Engineer: The target is a DUF952 domain-containing protein from Gammaproteobacteria, possibly just one domain of it, and the binder is a 71-residue minibinder.

Target: MRILKFKSKMLLLALSGILLMACSFDREENMNKQVYKILTISEWTEAKALGEIETALDRNDGFIHLSTAQQLAGTLAFYFKDFDSLILLQINTQDFKDEIIFEKAVPAGDRSGEFPHLYGILKVEMIKNKWEIKRDAFSLPNEIILEAENNL

Starting binder: MKIKKIEVRPEEPNRAVAIIEDEDGNEYEVLVSIEKDEDGDQTLTYKVDEKLKGKAAEEGFAAAFAYLERQ

Folding the sequences together gives this model.
Amino acid sequence: MRILKFKSKMLLLALSGILLMACSFDREENMNKQVYKILTISEWTEAKALGEIETALDRNDGFIHLSTAQQLAGTLAFYFKDFDSLILLQINTQDFKDEIIFEKAVPAGDRSGEFPHLYGILKVEMIKNKWEIKRDAFSLPNEIILEAENNL
Amino acid sequence: MKIKKIEVRPEEPNRAVAIIEDEDGNEYEVLVSIEKDEDGDQTLTYKVDEKLKGKAAEEGFAAAFAYLERQ
Repeated sequence: MRILKFKSKMLLLALSGILLMACSFDREENMNKQVYKILTISEWTEAKALGEIETALDRNDGFIHLSTAQQLAGTLAFYFKDFDSLILLQINTQDFKDEIIFEKAVPAGDRSGEFPHLYGILKVEMIKNKWEIKRDAFSLPNEIILEAENNL
Repeated sequence: MKIKKIEVRPEEPNRAVAIIEDEDGNEYEVLVSIEKDEDGDQTLTYKVDEKLKGKAAEEGFAAAFAYLERQ
């Protein structure tokens, strides 16, 4: 009877611990489960031919530049306003474990907040979803360059 | 601009509008549309209100995009 009680207590504690870990894990997954890469059409064509995704900027800086979903509009407006078509790629952060580090933008001061940087290889086979981005077919005034994000 | 509220309104299965209200009661829109062709190729079309500032545009885009991605 004492051994059975001990086993039951250990099981209950283990179940409570698993539930707490599961809730915490689900929250982290939902916040930054996916991250994104924006490429020009020519960069995507090269990436498909090589099987790997690395822009000239990525090579220069020593990591793959990525964005969260929340950062996409700003990234499009700040760096890609002159492009009529782009490629949006989705990757799962879980596929890279500790290789994705959230850090301040490079160069700092142009964008606020922290951006996902991949210190590793991004293979084309790791892409989970892809869209061609086209500027609005219903022509309204040009895209707005985002102001300093720290004001929010 | 300080954001009071962001509301996502679906317009079609493939289209969503994020409506951003500031503290003065002004409303701004971020439109996102995702279309898929017969070959499975996807096109994302977006428009951000030119008067929308800073993080509000980013949060609006992300809200509309996340809604459509779940469809």

Where do they meet?

Analyst: The binder's fourth strand pairs with a target strand around W131 to D136, while its helix lies against target helix residues including L72, A73 and L76. Every structure and outcome here is computed by a model, not measured in a lab.

Engineer: Would the binder mutations L44I and E58D help or hurt?

Analyst: Hurt, in the prediction. On the pairing strand, I44 retains leucine's contacts with target W131 and I133. In the helix, the shorter D58 switches its salt bridge from target R111 to R135. The pose shifts, trading contacts elsewhere, and neither mutation can be singled out. The start remains the running best.

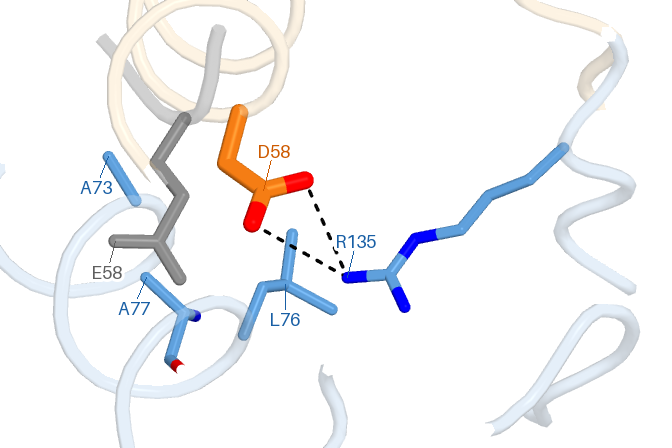
E58D near target A73, L76, A77 and R135, with the old side chain gray, the new orange and target residues blue. Dashes in these pictures mark polar contacts in a single prediction; only those that persist from model to model count as bonds in the text.

Engineer: Is it true that K53Y, K55Q and F65L would leave binding unaffected?

Analyst: No, predicted binding drops sharply, with no reliable pose. Neither lysine has a steady contact, whereas helix residue F65 rests against target Y36, L72 and W131. Leucine may underfill that hydrophobic patch, though it isn't tested alone.

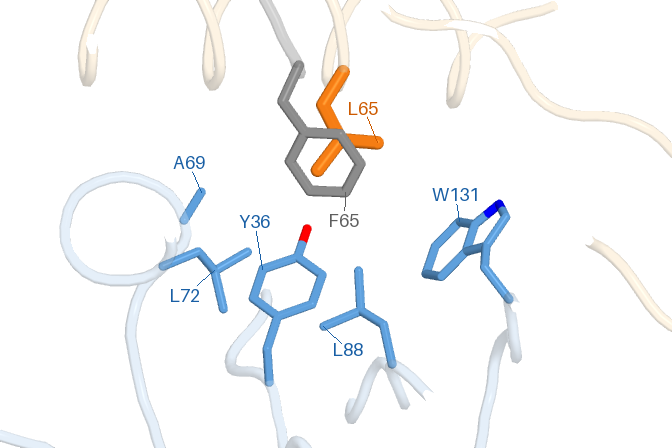
F65L with target Y36, L72 and W131.

Engineer: Do I3P and K53E make a weaker binder?

Analyst: No, predicted binding is about unchanged. These first-strand and loop positions make no lasting target contact before or after, which may explain the tolerance. We keep the start.

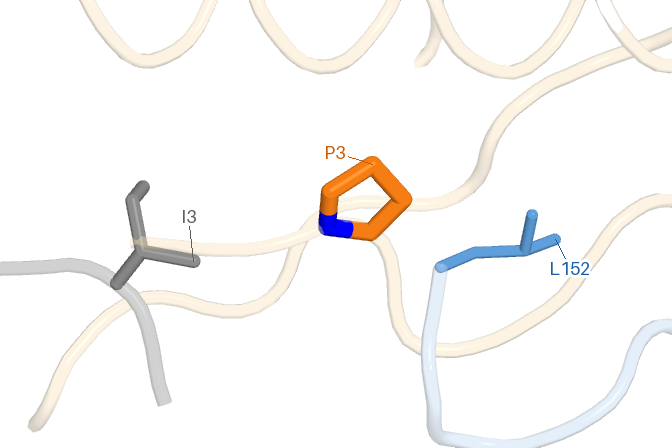
I3P with target L152.

Engineer: How do L44R and K53E alter the interaction?

Analyst: The modelled interaction is greatly diminished, and no dependable pose emerges. K53E was just tolerated, so suspicion falls on R44, which would push a charge against target W131 and I133, where leucine fits.

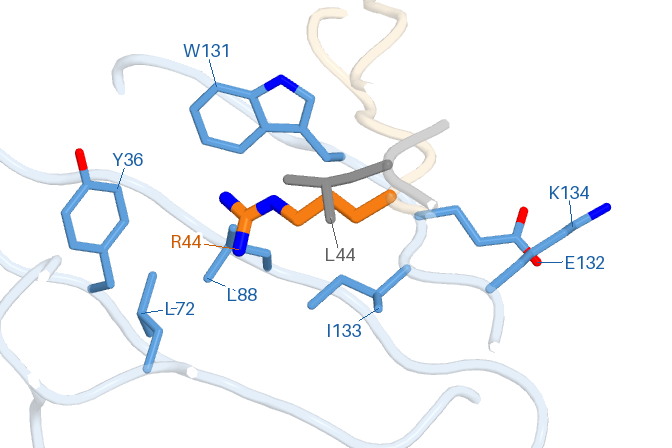
L44R with target W131, E132, I133 and K134.

Engineer: Would L44I, A62V and A66M help or hurt?

Analyst: Help, greatly, by the prediction. I44 preserves its packing and backbone hydrogen bonds. In the helix, position 62 moves from target Q70 to L72 and A73, and M66 reaches target Y36 and A69, where alanine made no steady contact. Larger hydrophobic side chains plausibly fill space there, though credit can't be divided. The pose shifts, and binder E58 now pairs with target R135. This becomes the running best.

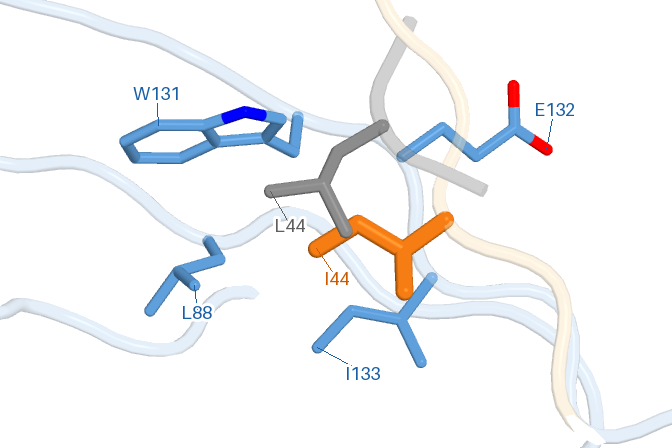
L44I with target L88, W131 and I133.

Engineer: Would I34V and E59P leave binding unaffected?

Analyst: No, predicted binding falls steeply. Third-strand position 34 still only grazes target W131, and 59 still meets A73. Those contacts don't explain it, but proline lacks a backbone NH and may disturb the binder's helix.

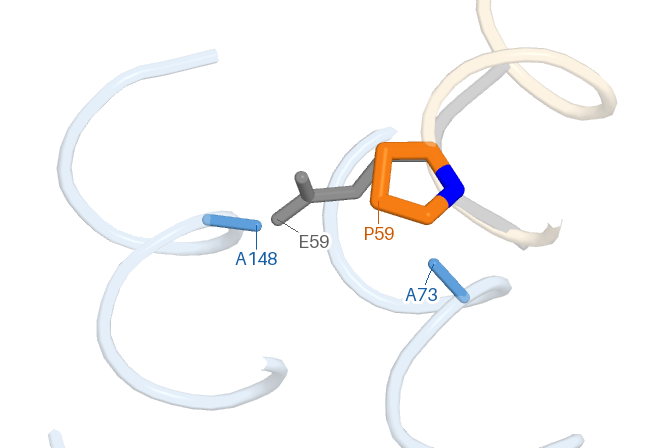
E59P with target A73 and A148.

Engineer: Do E7R and R9N weaken the binder?

Analyst: No, computed binding holds about level. First-strand position 7 trades a glancing contact with target L152 for packing on L146, and loop position 9 stays clear of the target. Neither mutation is kept.

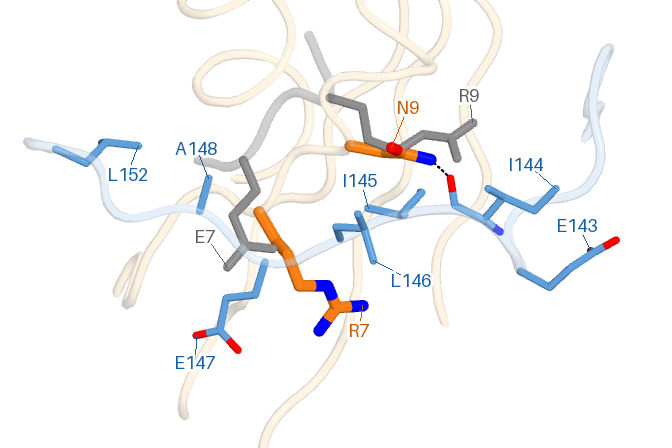
E7R and R9N near target L146 and L152.

Engineer: What do K47T, K55V and E69A do to the interaction?

Analyst: They leave it essentially unaltered in the model. On the pairing strand, T47 adds target I145 to its F138 contact. In the helix, V55 adds F78 to A77, while A69 loses target W131. Gains and losses may cancel, and the running best stands.

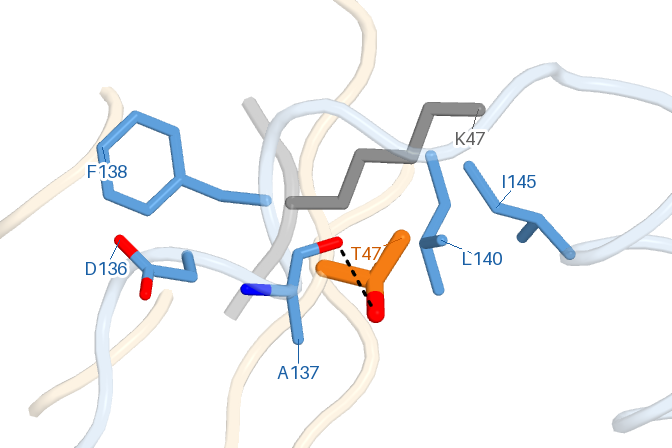
K47T with target F138 and I145.

Engineer: Would L31H and Y46E help or hurt?

Analyst: Help, the prediction says. Third-strand position 31 moves from target I144 and I145 to F138. On the pairing strand, E46 gives up tyrosine's packing on I133 but gains a salt bridge with R135 and a backbone hydrogen bond with D136. Matching arginine's charge is a plausible benefit, though H31 may contribute. Both mutations enter the running best.

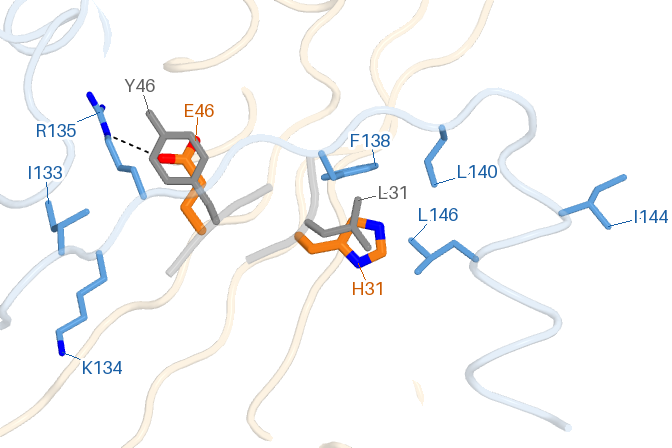
Y46E and L31H with target I133, R135, F138 and I144.

Engineer: Is it true that E58D and F61L would leave binding unaffected?

Analyst: Yes, essentially, as predicted. D58 loses target A77 but holds the R135 salt bridge. Its helix neighbor L61 only brushes L76 and I133, where phenylalanine packs. A new salt bridge between binder K53 and target D136 may compensate. Neither mutation carries forward.

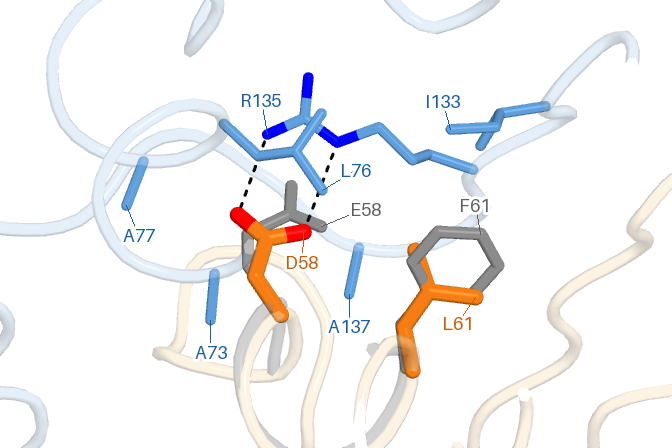
E58D and F61L with target L76, A77, I133 and R135.

Engineer: Do E46L and F61W make a weaker binder?

Analyst: Yes, much weaker in the prediction. L46 forfeits the salt bridge to target R135 and the backbone bond to D136. W61 still meets L76 and I133, though its bulk may contribute to the shifted pose. The result fits a preference for an acid at 46 without proving it.

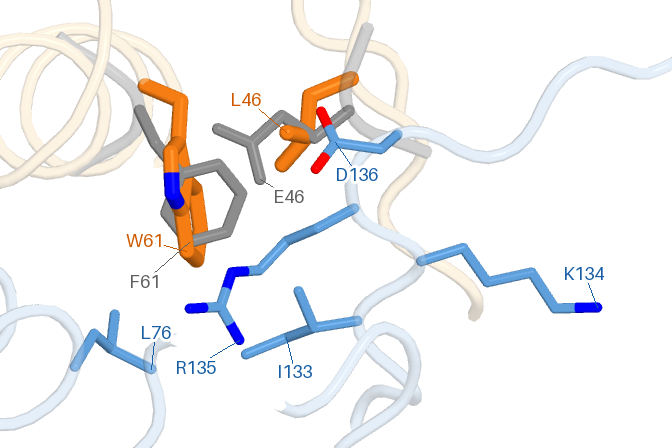
E46L and F61W with target L76, I133, R135 and D136.

Engineer: How do V48T and E69H alter the interaction?

Analyst: The predicted interaction hardly changes. On the pairing strand, T48, branched like valine, keeps the backbone bond to target D136 but loses that to F138. H69 stays against W131 and adds a hydrogen bond to Q90. The running best stands.

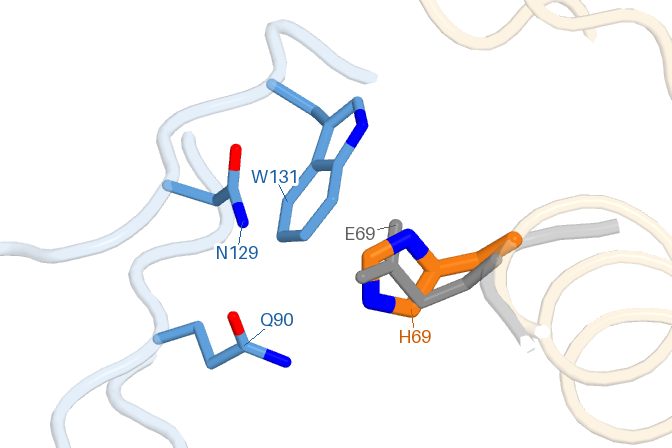
E69H with target Q90, N129 and W131.

Engineer: Would D49Y and F61L help or hurt?

Analyst: Hurt badly, according to the model, which finds no settled pose. F61L was tolerated alongside E58D, so D49Y is the likelier cause. D49 lies against target F138, where a bulky ring might disrupt strand pairing.

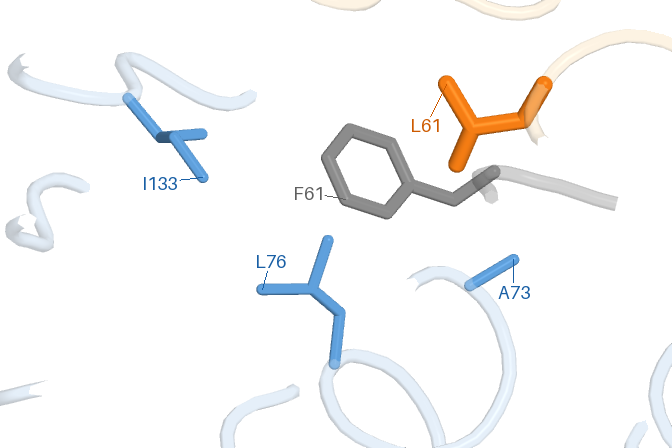
F61L with target A73, L76 and I133.

Engineer: Would K55L, E58D and E69A leave binding unaffected?

Analyst: No, expected binding drops a long way. L55 adds target A73, D58 retains the R135 salt bridge, and A69 loses W131. The contacts offer little explanation. E58D and E69A each appeared in a neutral design, so K55L or the combination may be responsible.

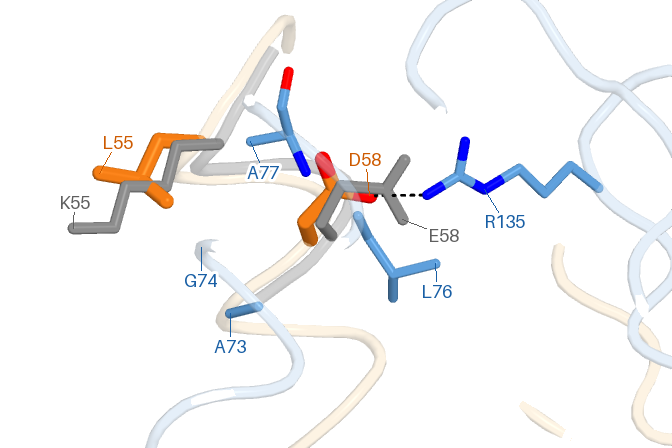
E58D and K55L with target A73, A77 and R135.

Engineer: Do I34F, E50Q and V62I weaken the binder?

Analyst: Yes, predicted binding is far weaker. F34 still just skims target W131, loop residue Q50 keeps its contacts with F138 and S139, and I62 adds L76. No lost contact accounts for this. Crowding or the missing charge are only possibilities.

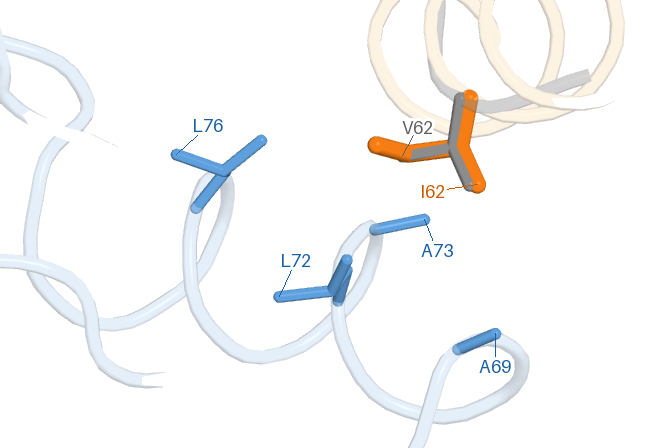
V62I with target L72, A73 and L76.

Engineer: What do V48S and V62S do to the interaction?

Analyst: They greatly diminish it in the model. S48 loses the backbone bonds to target D136 and F138. S62 swaps packing on L72 and A73 for a hydrogen bond to A73's backbone. Serine favors strands less than valine does and covers hydrophobic surface poorly, so both sites may suffer.

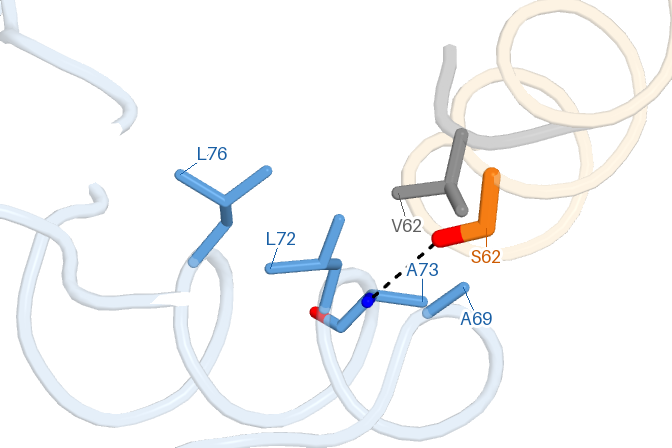
V62S with target L72, A73 and L76.

Engineer: Would V48F, K55S and E59F help or hurt?

Analyst: Hurt, heavily, in the prediction. F48 has no steady target contact, S55 only grazes A77, and F59 stays on A73. Losing the backbone bonds at 48 suggests that this end of the pairing comes loose.

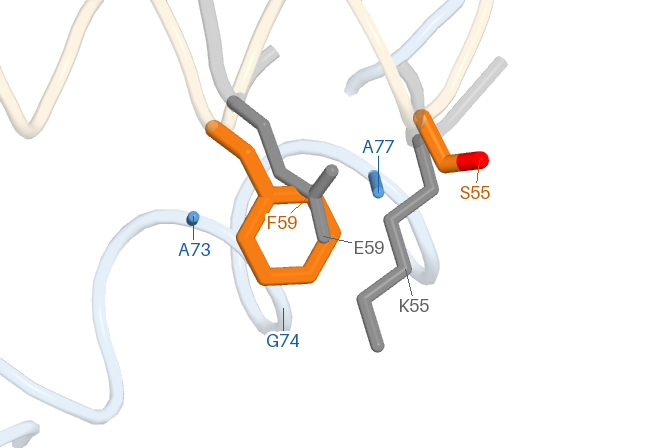
E59F and K55S with target A73, G74 and A77.

Engineer: Is it true that Q42L, K47M and V48L would leave binding unaffected?

Analyst: No, computed binding falls sharply. Early in the pairing strand, L42 cannot make glutamine's side-chain hydrogen bonds to target N129, K130 and W131. M47 stays on F138, but L48 loses valine's backbone bonds. Either loss could matter.

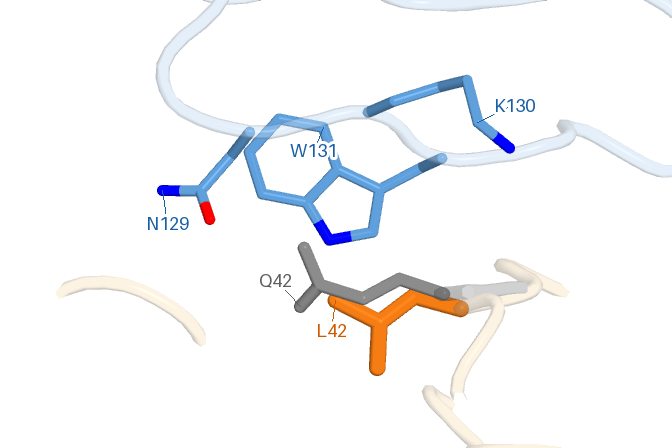
Q42L with target N129, K130 and W131.

Engineer: Which design is best overall?

Analyst: The one carrying L44I, A62V, A66M, L31H and Y46E, predicted to bind far better than the start, with a confidently modelled interface.

Its sequence: MKIKKIEVRPEEPNRAVAIIEDEDGNEYEVHVSIEKDEDGDQTITEKVDEKLKGKAAEEGFVAAFMYLERQ

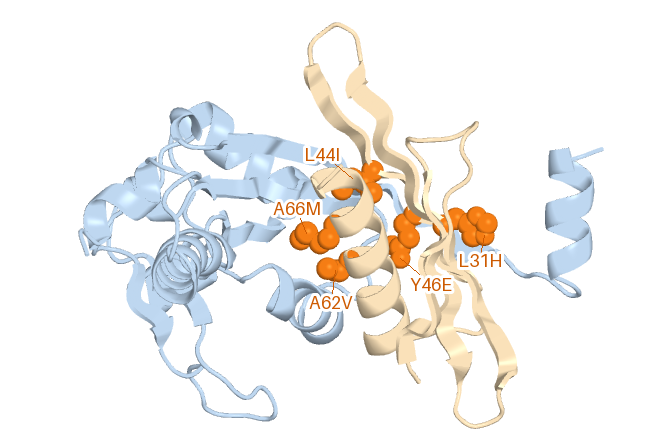
The final complex, with the target pale blue, the binder pale orange and mutated side chains as orange spheres.

Engineer: What does this target want from a binder?

Analyst: The predictions favor a binder strand, positions 42 to 50, paired along target E132 to F138. They suggest glutamine at 42 for hydrogen bonds, an aliphatic residue at 44 against W131 and I133, an acid at 46 facing R135, and valine or threonine at 48. Nearby, the binder's H31 also meets target F138.

On the binder's helix, they favor an acid at 58, also facing R135, and hydrophobic F61, V62, F65 and M66 covering target Y36, L72, L76, W131 and I133.

They disfavor charge at 44, proline within the helix, serine or larger residues at 48 and 62, and tyrosine at 49, although each of these was seen only alongside other mutations.